# A nanobody against SufD: review of the interface

The starting design is a 126-residue nanobody directed at the FeS assembly protein SufD from Katanobacteria, possibly a single domain of it. It sits with CDR1 and CDR2 against a cluster of target loops, while CDR3 reaches across the adjoining strands. All structures and binding outcomes here come from computational prediction, and none has been measured.

Target: MKKELITFGATDVVTVSPVENTLFIIDYQAWHAKKQLEVLLAQEGVSCQIICAYKLLPNQILDLVTRVTHIAPNTSCDTKVRGVLYDKAKSTYIGEIVIDSRAQGSSSYLENAALVIGSATHNHTEPILKIEADDVSASHSSFTGRIDAGLLYYLQSRGMAITQAEKLLAKAFLASVGV

Starting binder: QVQLQESGGGLVQAGGSLRLSCAASGNIDNIWRMGWYRQAPGKERELVASISKKGRTYYADSVKGRFTISRDNAKNTVYLQMNSLKPEDTAVYYCAARVRPPPPDGFFFRGPYDYWGQGTQVTVSS

Here is the predicted structure of the unmutated complex.
Amino acid sequence: MKKELITFGATDVVTVSPVENTLFIIDYQAWHAKKQLEVLLAQEGVSCQIICAYKLLPNQILDLVTRVTHIAPNTSCDTKVRGVLYDKAKSTYIGEIVIDSRAQGSSSYLENAALVIGSATHNHTEPILKIEADDVSASHSSFTGRIDAGLLYYLQSRGMAITQAEKLLAKAFLASVGV
Amino acid sequence: QVQLQESGGGLVQAGGSLRLSCAASGNIDNIWRMGWYRQAPGKERELVASISKKGRTYYADSVKGRFTISRDNAKNTVYLQMNSLKPEDTAVYYCAARVRPPPPDGFFFRGPYDYWGQGTQVTVSS
Repeated sequence: MKKELITFGATDVVTVSPVENTLFIIDYQAWHAKKQLEVLLAQEGVSCQIICAYKLLPNQILDLVTRVTHIAPNTSCDTKVRGVLYDKAKSTYIGEIVIDSRAQGSSSYLENAALVIGSATHNHTEPILKIEADDVSASHSSFTGRIDAGLLYYLQSRGMAITQAEKLLAKAFLASVGV
Repeated sequence: QVQLQESGGGLVQAGGSLRLSCAASGNIDNIWRMGWYRQAPGKERELVASISKKGRTYYADSVKGRFTISRDNAKNTVYLQMNSLKPEDTAVYYCAARVRPPPPDGFFFRGPYDYWGQGTQVTVSS
């Protein structure tokens, strides 16, 4: 599977139209503007994956949109977003799945999860599904939560400082998408 | 839990025909799409053909006009009729199934299909 790194840089919108199976890796680089990745699946039978694992240090902001548009039949995309938020971090993620009436036999799956470690954080997630074909499979899931207190207590009872335990669990959480 | 069992593989001369079968069992009510992948030595697994529960088909360009996928919904079995076989068609052929909704799992890098068979060898000799 081809791998493509999406850094955006000074560009706010990146549009790609893969002609072969591709993994897109969104690399967070402390952006201050809204960033949008548009993936156009216009070649029949092409599958792609999108991953974004990000860590928002105190006061950092992520404002991200992914839009996957299935144009050709029998296309697929699997989107996974994972974030860890520290003090006063703000994340906004809009995940859009568009399946055109022509894109019969296509599938699209979007999973977004955020782990809140800091306080005074803001996390907003919005899924958008625009499905115009009927022989398709599309779904999304979204989760926001804090570290389980029982697990944190267990690690501390084994001699791990609270910050060390938090770092370990944050690393494991982000690794679930292959950072 | 879905189990997929391929059959019908074997050795055939170039220009010949072969018919693969894939029977689905277990919790099959949610199967939405089934298909065939193949993997030749040293190559990545590639989608060959697929068919939805409604009968919508897809074929890779390399097999269009030579291969036909069909489905018996009552038996939850798909067939791949392979005609005009070429040595380039030599591969392990895998049956795959997509369910709706996708099963909950913690696996990362899930492909477009949820369940896979063990594979059946097809060898085309010149």

Numbering runs sequentially along each chain and follows no antibody scheme. Mutations are always in the binder, and each mutant is compared with its parent, the best design up to that point.

In CDR1, W32 lies against the target's G105 to S107 and D135 to S137, and R33 meets target N74 and G105. In CDR2, S52 and K54 face the acidic target pair D134 and D135, R56 rests on target Q104, and Y58 covers target E44, G45 and N74. In CDR3, R100 contacts target V136 and S137, P102 meets target Y109, and F109 reaches target Q49 and I51.

## The target's D135 loop and nearby strands

S52T changes a CDR2 serine that hydrogen-bonds to target D135. With S52T, the binder is predicted to hold the target more firmly. Threonine keeps the hydrogen bond and also packs against D135, so its extra methyl group probably fills a little space without displacing the hydroxyl. Binder R33 trades its bond to target N74 for one to S107. This mutant becomes the parent.

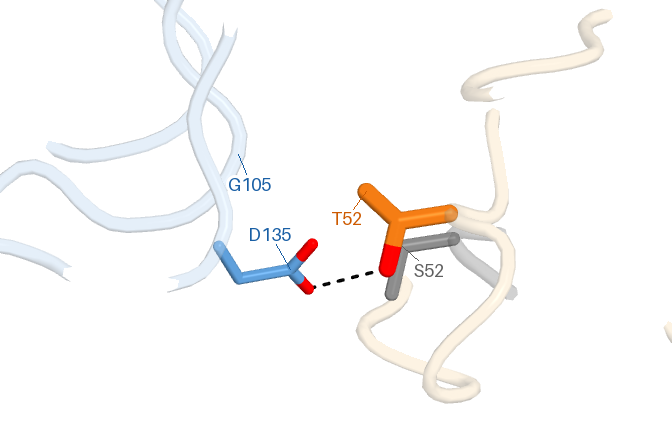
S52T beside target G105 and D135, with the old side chain in gray, the new one in orange and target residues in blue. Throughout, dashed lines are the polar contacts of just the one model drawn; the discussion ignores those that don't recur across predictions.

W32H+F109T replaces the tryptophan that spans the target's G105 and D135 loops and the phenylalanine on target Q49, I51 and K80. This variant is predicted to lose a great deal of affinity. It has no reliable docked position, so there are no new contacts to read. A smaller, more polar ring may cover the two loops poorly, but the mutations cannot be separated.

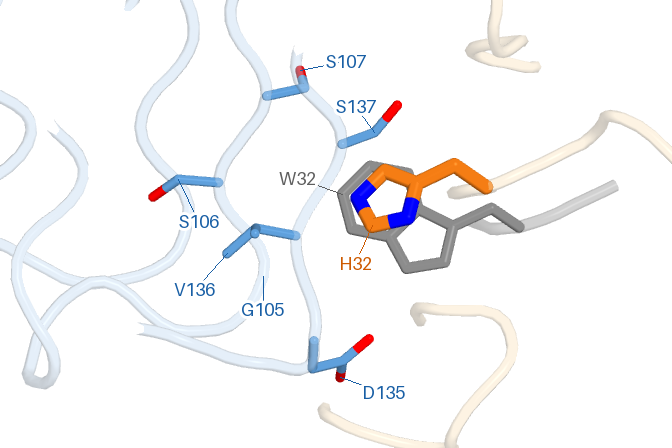
W32H with target G105 to S107 and D135 to S137.

P102Y alters the CDR3 proline resting on target Y109. With P102Y in place, the binder underperforms the parent in the prediction. Tyrosine packs on the same residue, and the contacts do not explain the loss. Proline's restraint on the loop backbone may be what is missed.

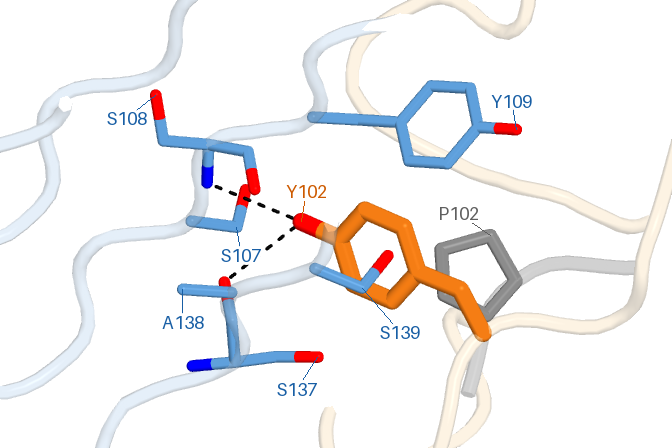
P102Y near target S107 to Y109 and S137 to S139.

R98W+D105P+R110G changes three charged CDR3 residues. R98 pairs with target D78 and hydrogen-bonds to S107, D105 sits near the like-charged target E111, and R110 packs on target Y109. As for this combination, the binder ends up with worse predicted binding. P105 finds target S141, but W98 and G110 make no lasting contact, and binder W32 and R33 lose hydrogen bonds. Relieving the charge repulsion seems not to repay these losses.

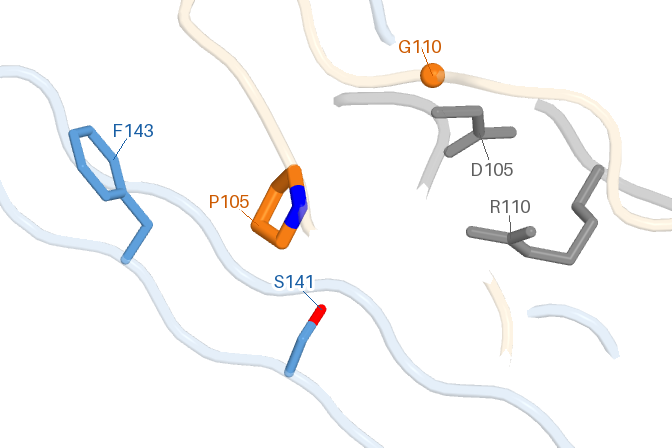
R110G and D105P near target S141 and F143, with the old binder laid onto the new pose.

T52H replaces the threonine that bonds to and packs on target D135. As modelled, T52H is a large loss for binding. No dependable pose emerges. Since serine and threonine both fit here, the imidazole ring is probably too bulky for the space beside D135.

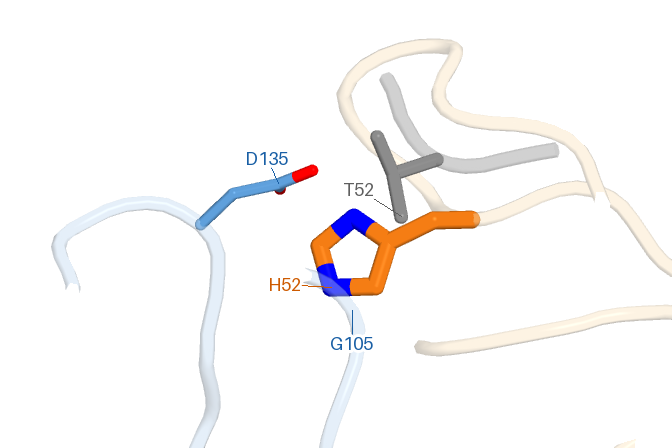
T52H beside target G105 and D135.

R33K+T52V+F109W touches each CDR. R33 bonds to target S76, S107 and the G105 backbone, T52 holds target D135, and F109 lies on target Q49, I51 and K80. If we introduce these mutations, the prediction is looser binding. K33 keeps the backbone bond but exchanges the serines for N74. V52 still packs on D135 but has no hydroxyl to bond with, and W109 retains only Q49. Any of these could contribute.

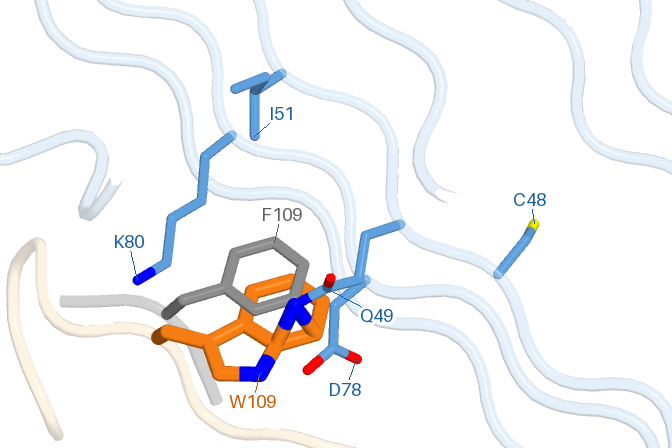
F109W with target Q49, I51, D78 and K80.

## CDR3 across the target's strands

F107G+F109G removes two CDR3 rings. F107 only grazes target K80 and S176, while F109 packs on target Q49, I51 and K80. With both glycines, the binder is predicted to hold the target far more firmly. The glycines themselves make almost no contact, but the binder shifts. Its V99 backbone now bonds to target Y109, R98 packs on target S107, and K54 bonds to the target's D134 backbone, although W32 lets go of D135. Less bulk and a more flexible loop may allow a better seating, with neither mutation creditable alone. This mutant becomes the parent.

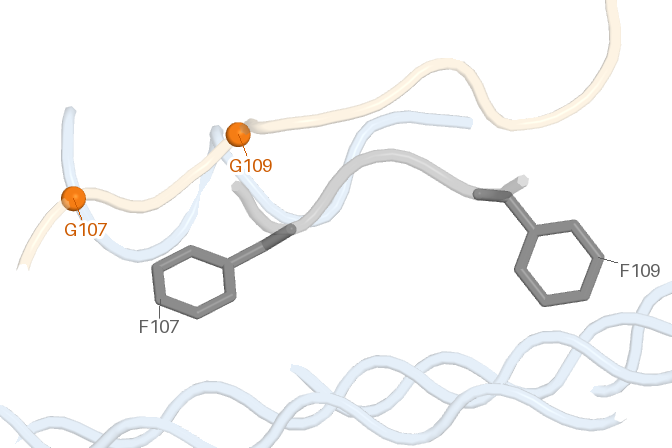
F109G and F107G, with the old binder laid onto the new pose and no target residue close enough to draw.

P112I changes a CDR3 proline with no steady hold on the target. The P112I variant is expected to keep about the same affinity. Isoleucine also stays clear of the target, which probably explains the tolerance, though the binder's G111 backbone gains a bond to target K80. The parent is unchanged.

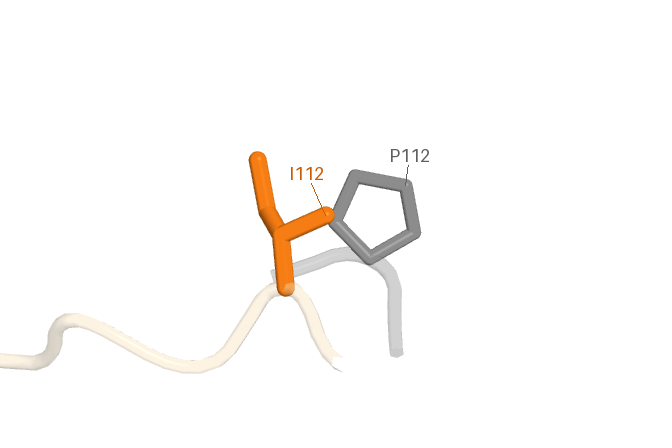
P112I, with no target residue close enough to draw.

R98G+F108V removes the arginine that pairs with target D78 and contacts S107 and Y109, and shrinks the ring lying on target A113 and F143. With these in place, the binder roughly matches the parent in predicted binding. G98 makes no steady contact, and the V108 backbone bonds to target K80. In a shifted pose, binder K54 forms a salt bridge with target D134 and R33 bonds to target S107, perhaps offsetting the losses. The D78 salt bridge thus appears dispensable here. The parent stays.

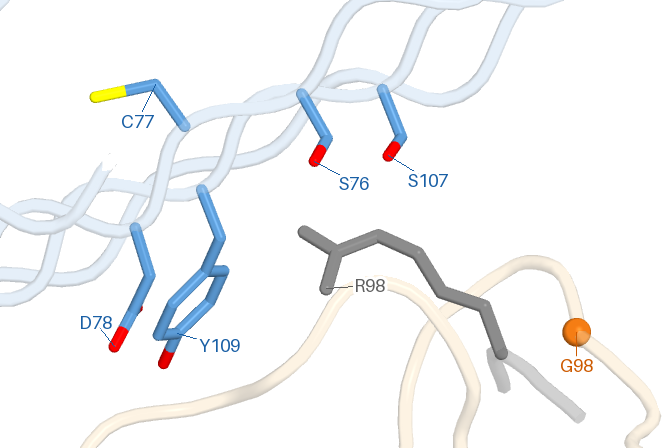
R98G with target S76 to D78, S107 and Y109.

R98D+F108L changes the same two residues, the partners of target D78 and of target A113 and F143. As for this pair, the binder ends up binding worse in the model. D98 just brushes target S107, L108 just brushes target K80, and the binder moves, losing the V99 backbone bond to target Y109. An aspartate near target D78 may add repulsion that glycine avoids, although position 108 differs too.

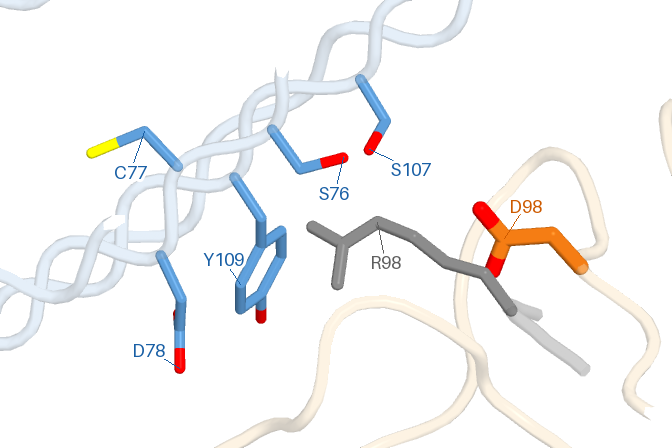
R98D with target S76 to D78, S107 and Y109.

## The target's N74, G105 and D134 loops and their surroundings

R33S+K54H+T57A alters R33, bonded to target S76 and the G105 backbone, K54, which holds target D134 and D135, and T57, which has no stable contact. I read the prediction as a large loss for binding. The mutant has no trustworthy pose. Serine lacks arginine's reach and histidine is mostly uncharged, so both neighbouring attachments may weaken together.

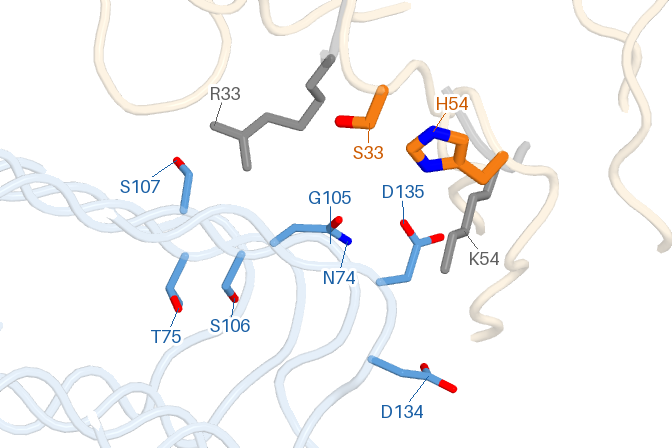
R33S and K54H with target N74, G105 to S107, D134 and D135.

R98N+R100I+F108V changes the partner of target D78, an arginine that lightly touches target Y109, V136 and S137, and the ring on target A113 and F143. If we introduce this set, we can expect looser binding. I100 packs on target S137, but N98 has no steady contact, V108 only skims target K80, and the shifted pose lacks the V99 backbone bond. Because R98G+F108V is tolerated, suspicion falls on asparagine at 98 or isoleucine at 100.

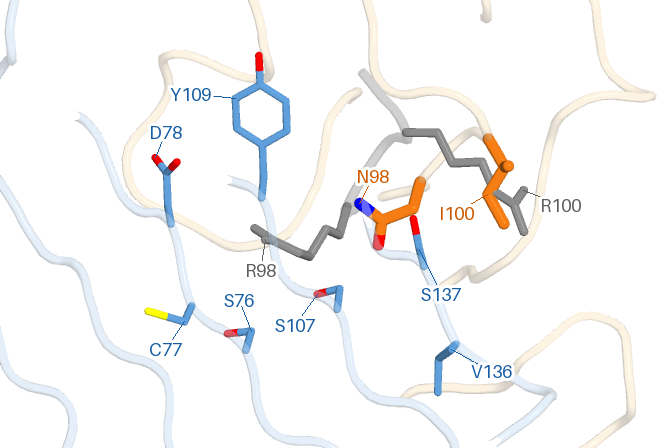
R98N and R100I with target D78, S107, Y109, V136 and S137.

T57A+Y58R+F108I changes the non-contacting T57, the tyrosine on target E44 and N74, and the phenylalanine on target A113 and F143. With these mutations, the binder is predicted to hold the target far less firmly. R58 forms a salt bridge with target E44, and I108 moves to target L23, G178 and V179. In the altered pose, binder R33 loses target S76 and R98 stops packing on target S107 and Y109. The new contacts seem a poor exchange for the parent's seating.

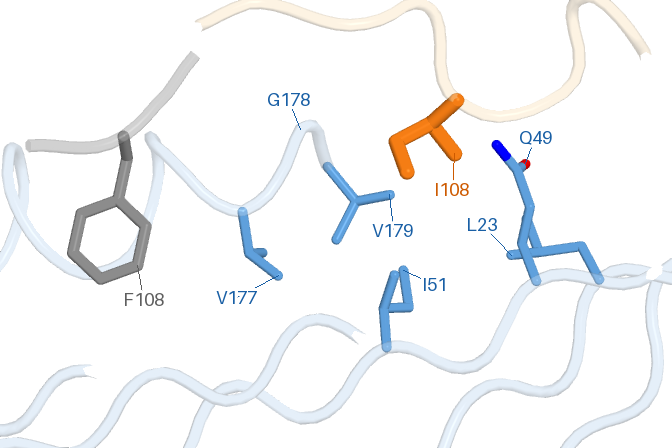
F108I near target L23, I51, G178 and V179, with the old binder laid onto the new pose.

R33T+R56T shortens two arginines, one bonded to target S76 and G105, the other lying on target Q104 and D135. This variant loses much of its predicted affinity. It cannot be placed on the target with confidence. Threonine is probably too short to reproduce these contacts, though the share of each mutation is unknown.

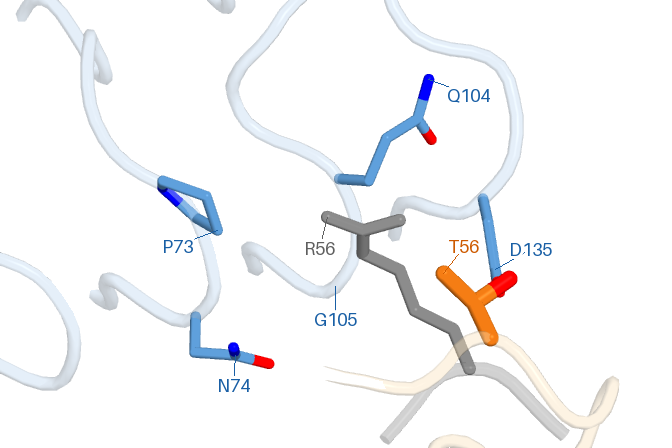
R56T with target N74, Q104, G105 and D135.

R33L+F108V+Y113F changes the partner of target S76 and G105, the ring on target A113 and F143, and a tyrosine that packs on target Y109 and bonds to E111. With these in place, the binder falls far below the parent in the prediction. The pose moves, V108 settles on target I51 and G178, and neither L33 nor F113 keeps a steady contact. Both have lost their hydrogen-bonding groups, a plausible cause given that F108V is tolerated alongside R98G.

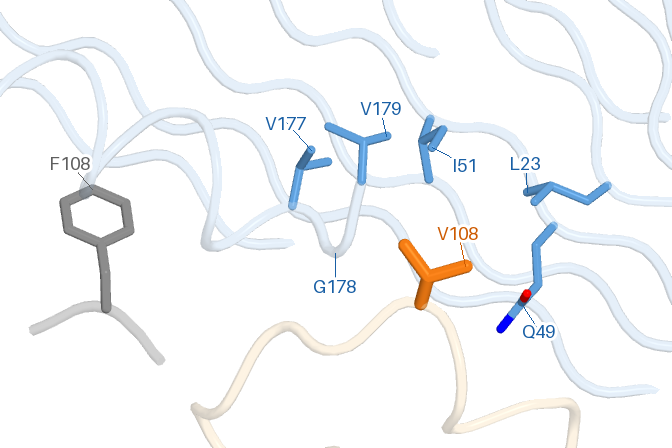
F108V near target I51 and G178, with the old binder laid onto the new pose.

W32F+K54R+P112I changes the ring on target G105 to S107, V136 and S137, the lysine on target D134 and D135, and the non-contacting proline. As for this combination, the binder ends up with better predicted binding. F32 covers the same patch and adds D135. R54 keeps the bond to the D134 backbone and adds a salt bridge with its side chain, as a broad guanidinium group readily can. I112 stays off the target and makes little difference alone, so the gain probably comes from W32F, K54R or both. This mutant becomes the parent.

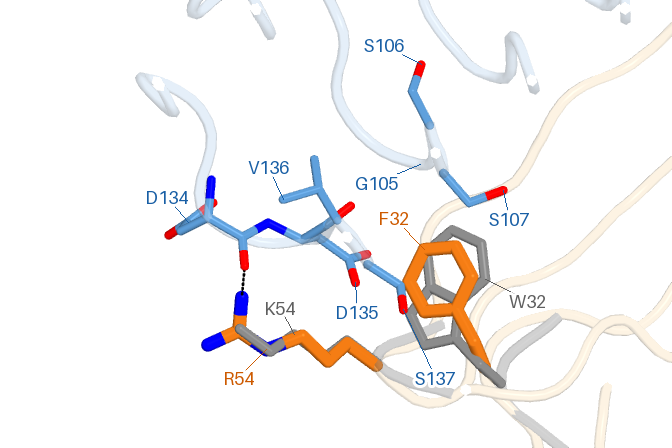
W32F and K54R with target G105 to S107 and D134 to S137.

R33T+R110G replaces the arginine bonded to target S76 and G105 and another that merely grazes target E111. The way I see it, the model makes this a large loss for binding. T33 hardly reaches target N74 and G105, and the G110 backbone bonds to target K80. The binder shifts, bringing framework Y37 and L47 against target G45 and E44, while F32 loses target S106, S107 and D135. Losing R33 likely loosens CDR1, although R110G may contribute.

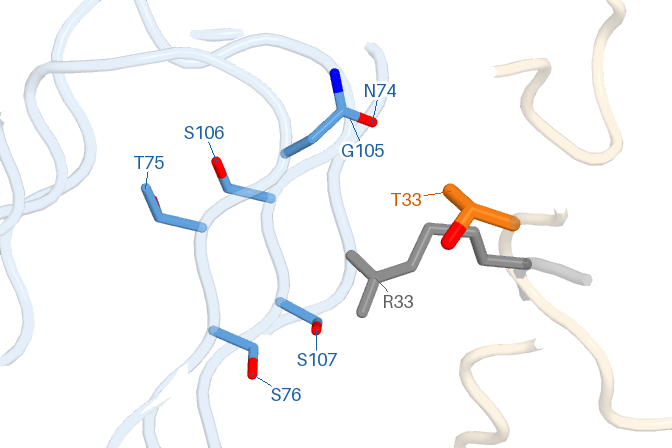
R33T with target N74 to S76 and G105 to S107.

## The interface as a whole

The best design is the W32F+K54R+P112I mutant, which also inherits S52T, F107G and F109G. It is predicted to bind far better than the starting design, with a confidently modelled interface.

Final binder: QVQLQESGGGLVQAGGSLRLSCAASGNIDNIFRMGWYRQAPGKERELVASITKRGRTYYADSVKGRFTISRDNAKNTVYLQMNSLKPEDTAVYYCAARVRPPPPDGGFGRGIYDYWGQGTQVTVSS

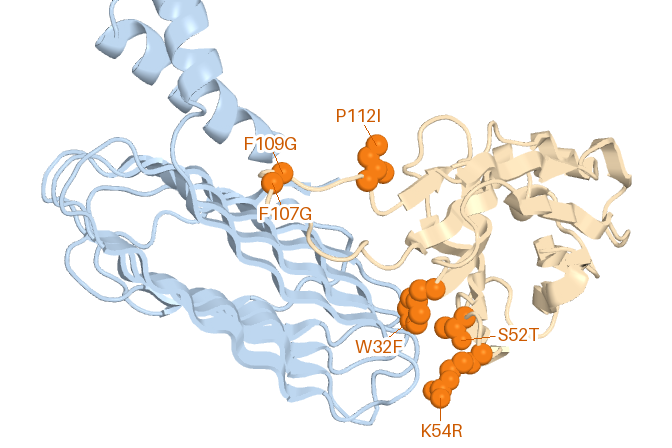
The final complex, with the target in pale blue, the binder in pale orange and side chains that differ from the start as orange spheres.

The predictions favor a binder centred on the target's G105 to S107 and D134 to S137 segments. Binder position 32 suits a hydrophobic aromatic ring spanning both. Position 52 suits a small hydroxyl side chain against target D135, preferably threonine, and position 54 a long positive one for target D134. Arginine is favored at 33, reaching target S76 and the G105 backbone: every mutant that replaces it fares worse, although each also carries other mutations. Binder R56 and Y58 are worth keeping on the same indirect evidence.

In CDR3, the predictions favor glycines at 107 and 109 together, P102 over tyrosine, and a pose that lays binder V99, P101 and Y113 against target Y109. Binder R98 pairs with target D78 but can give way to glycine alongside F108V, and position 112 accepts proline or isoleucine. They argue against histidine at 52, short or nonpolar residues at 33 and, less certainly, histidine at 32 or 54 and an acid at 98.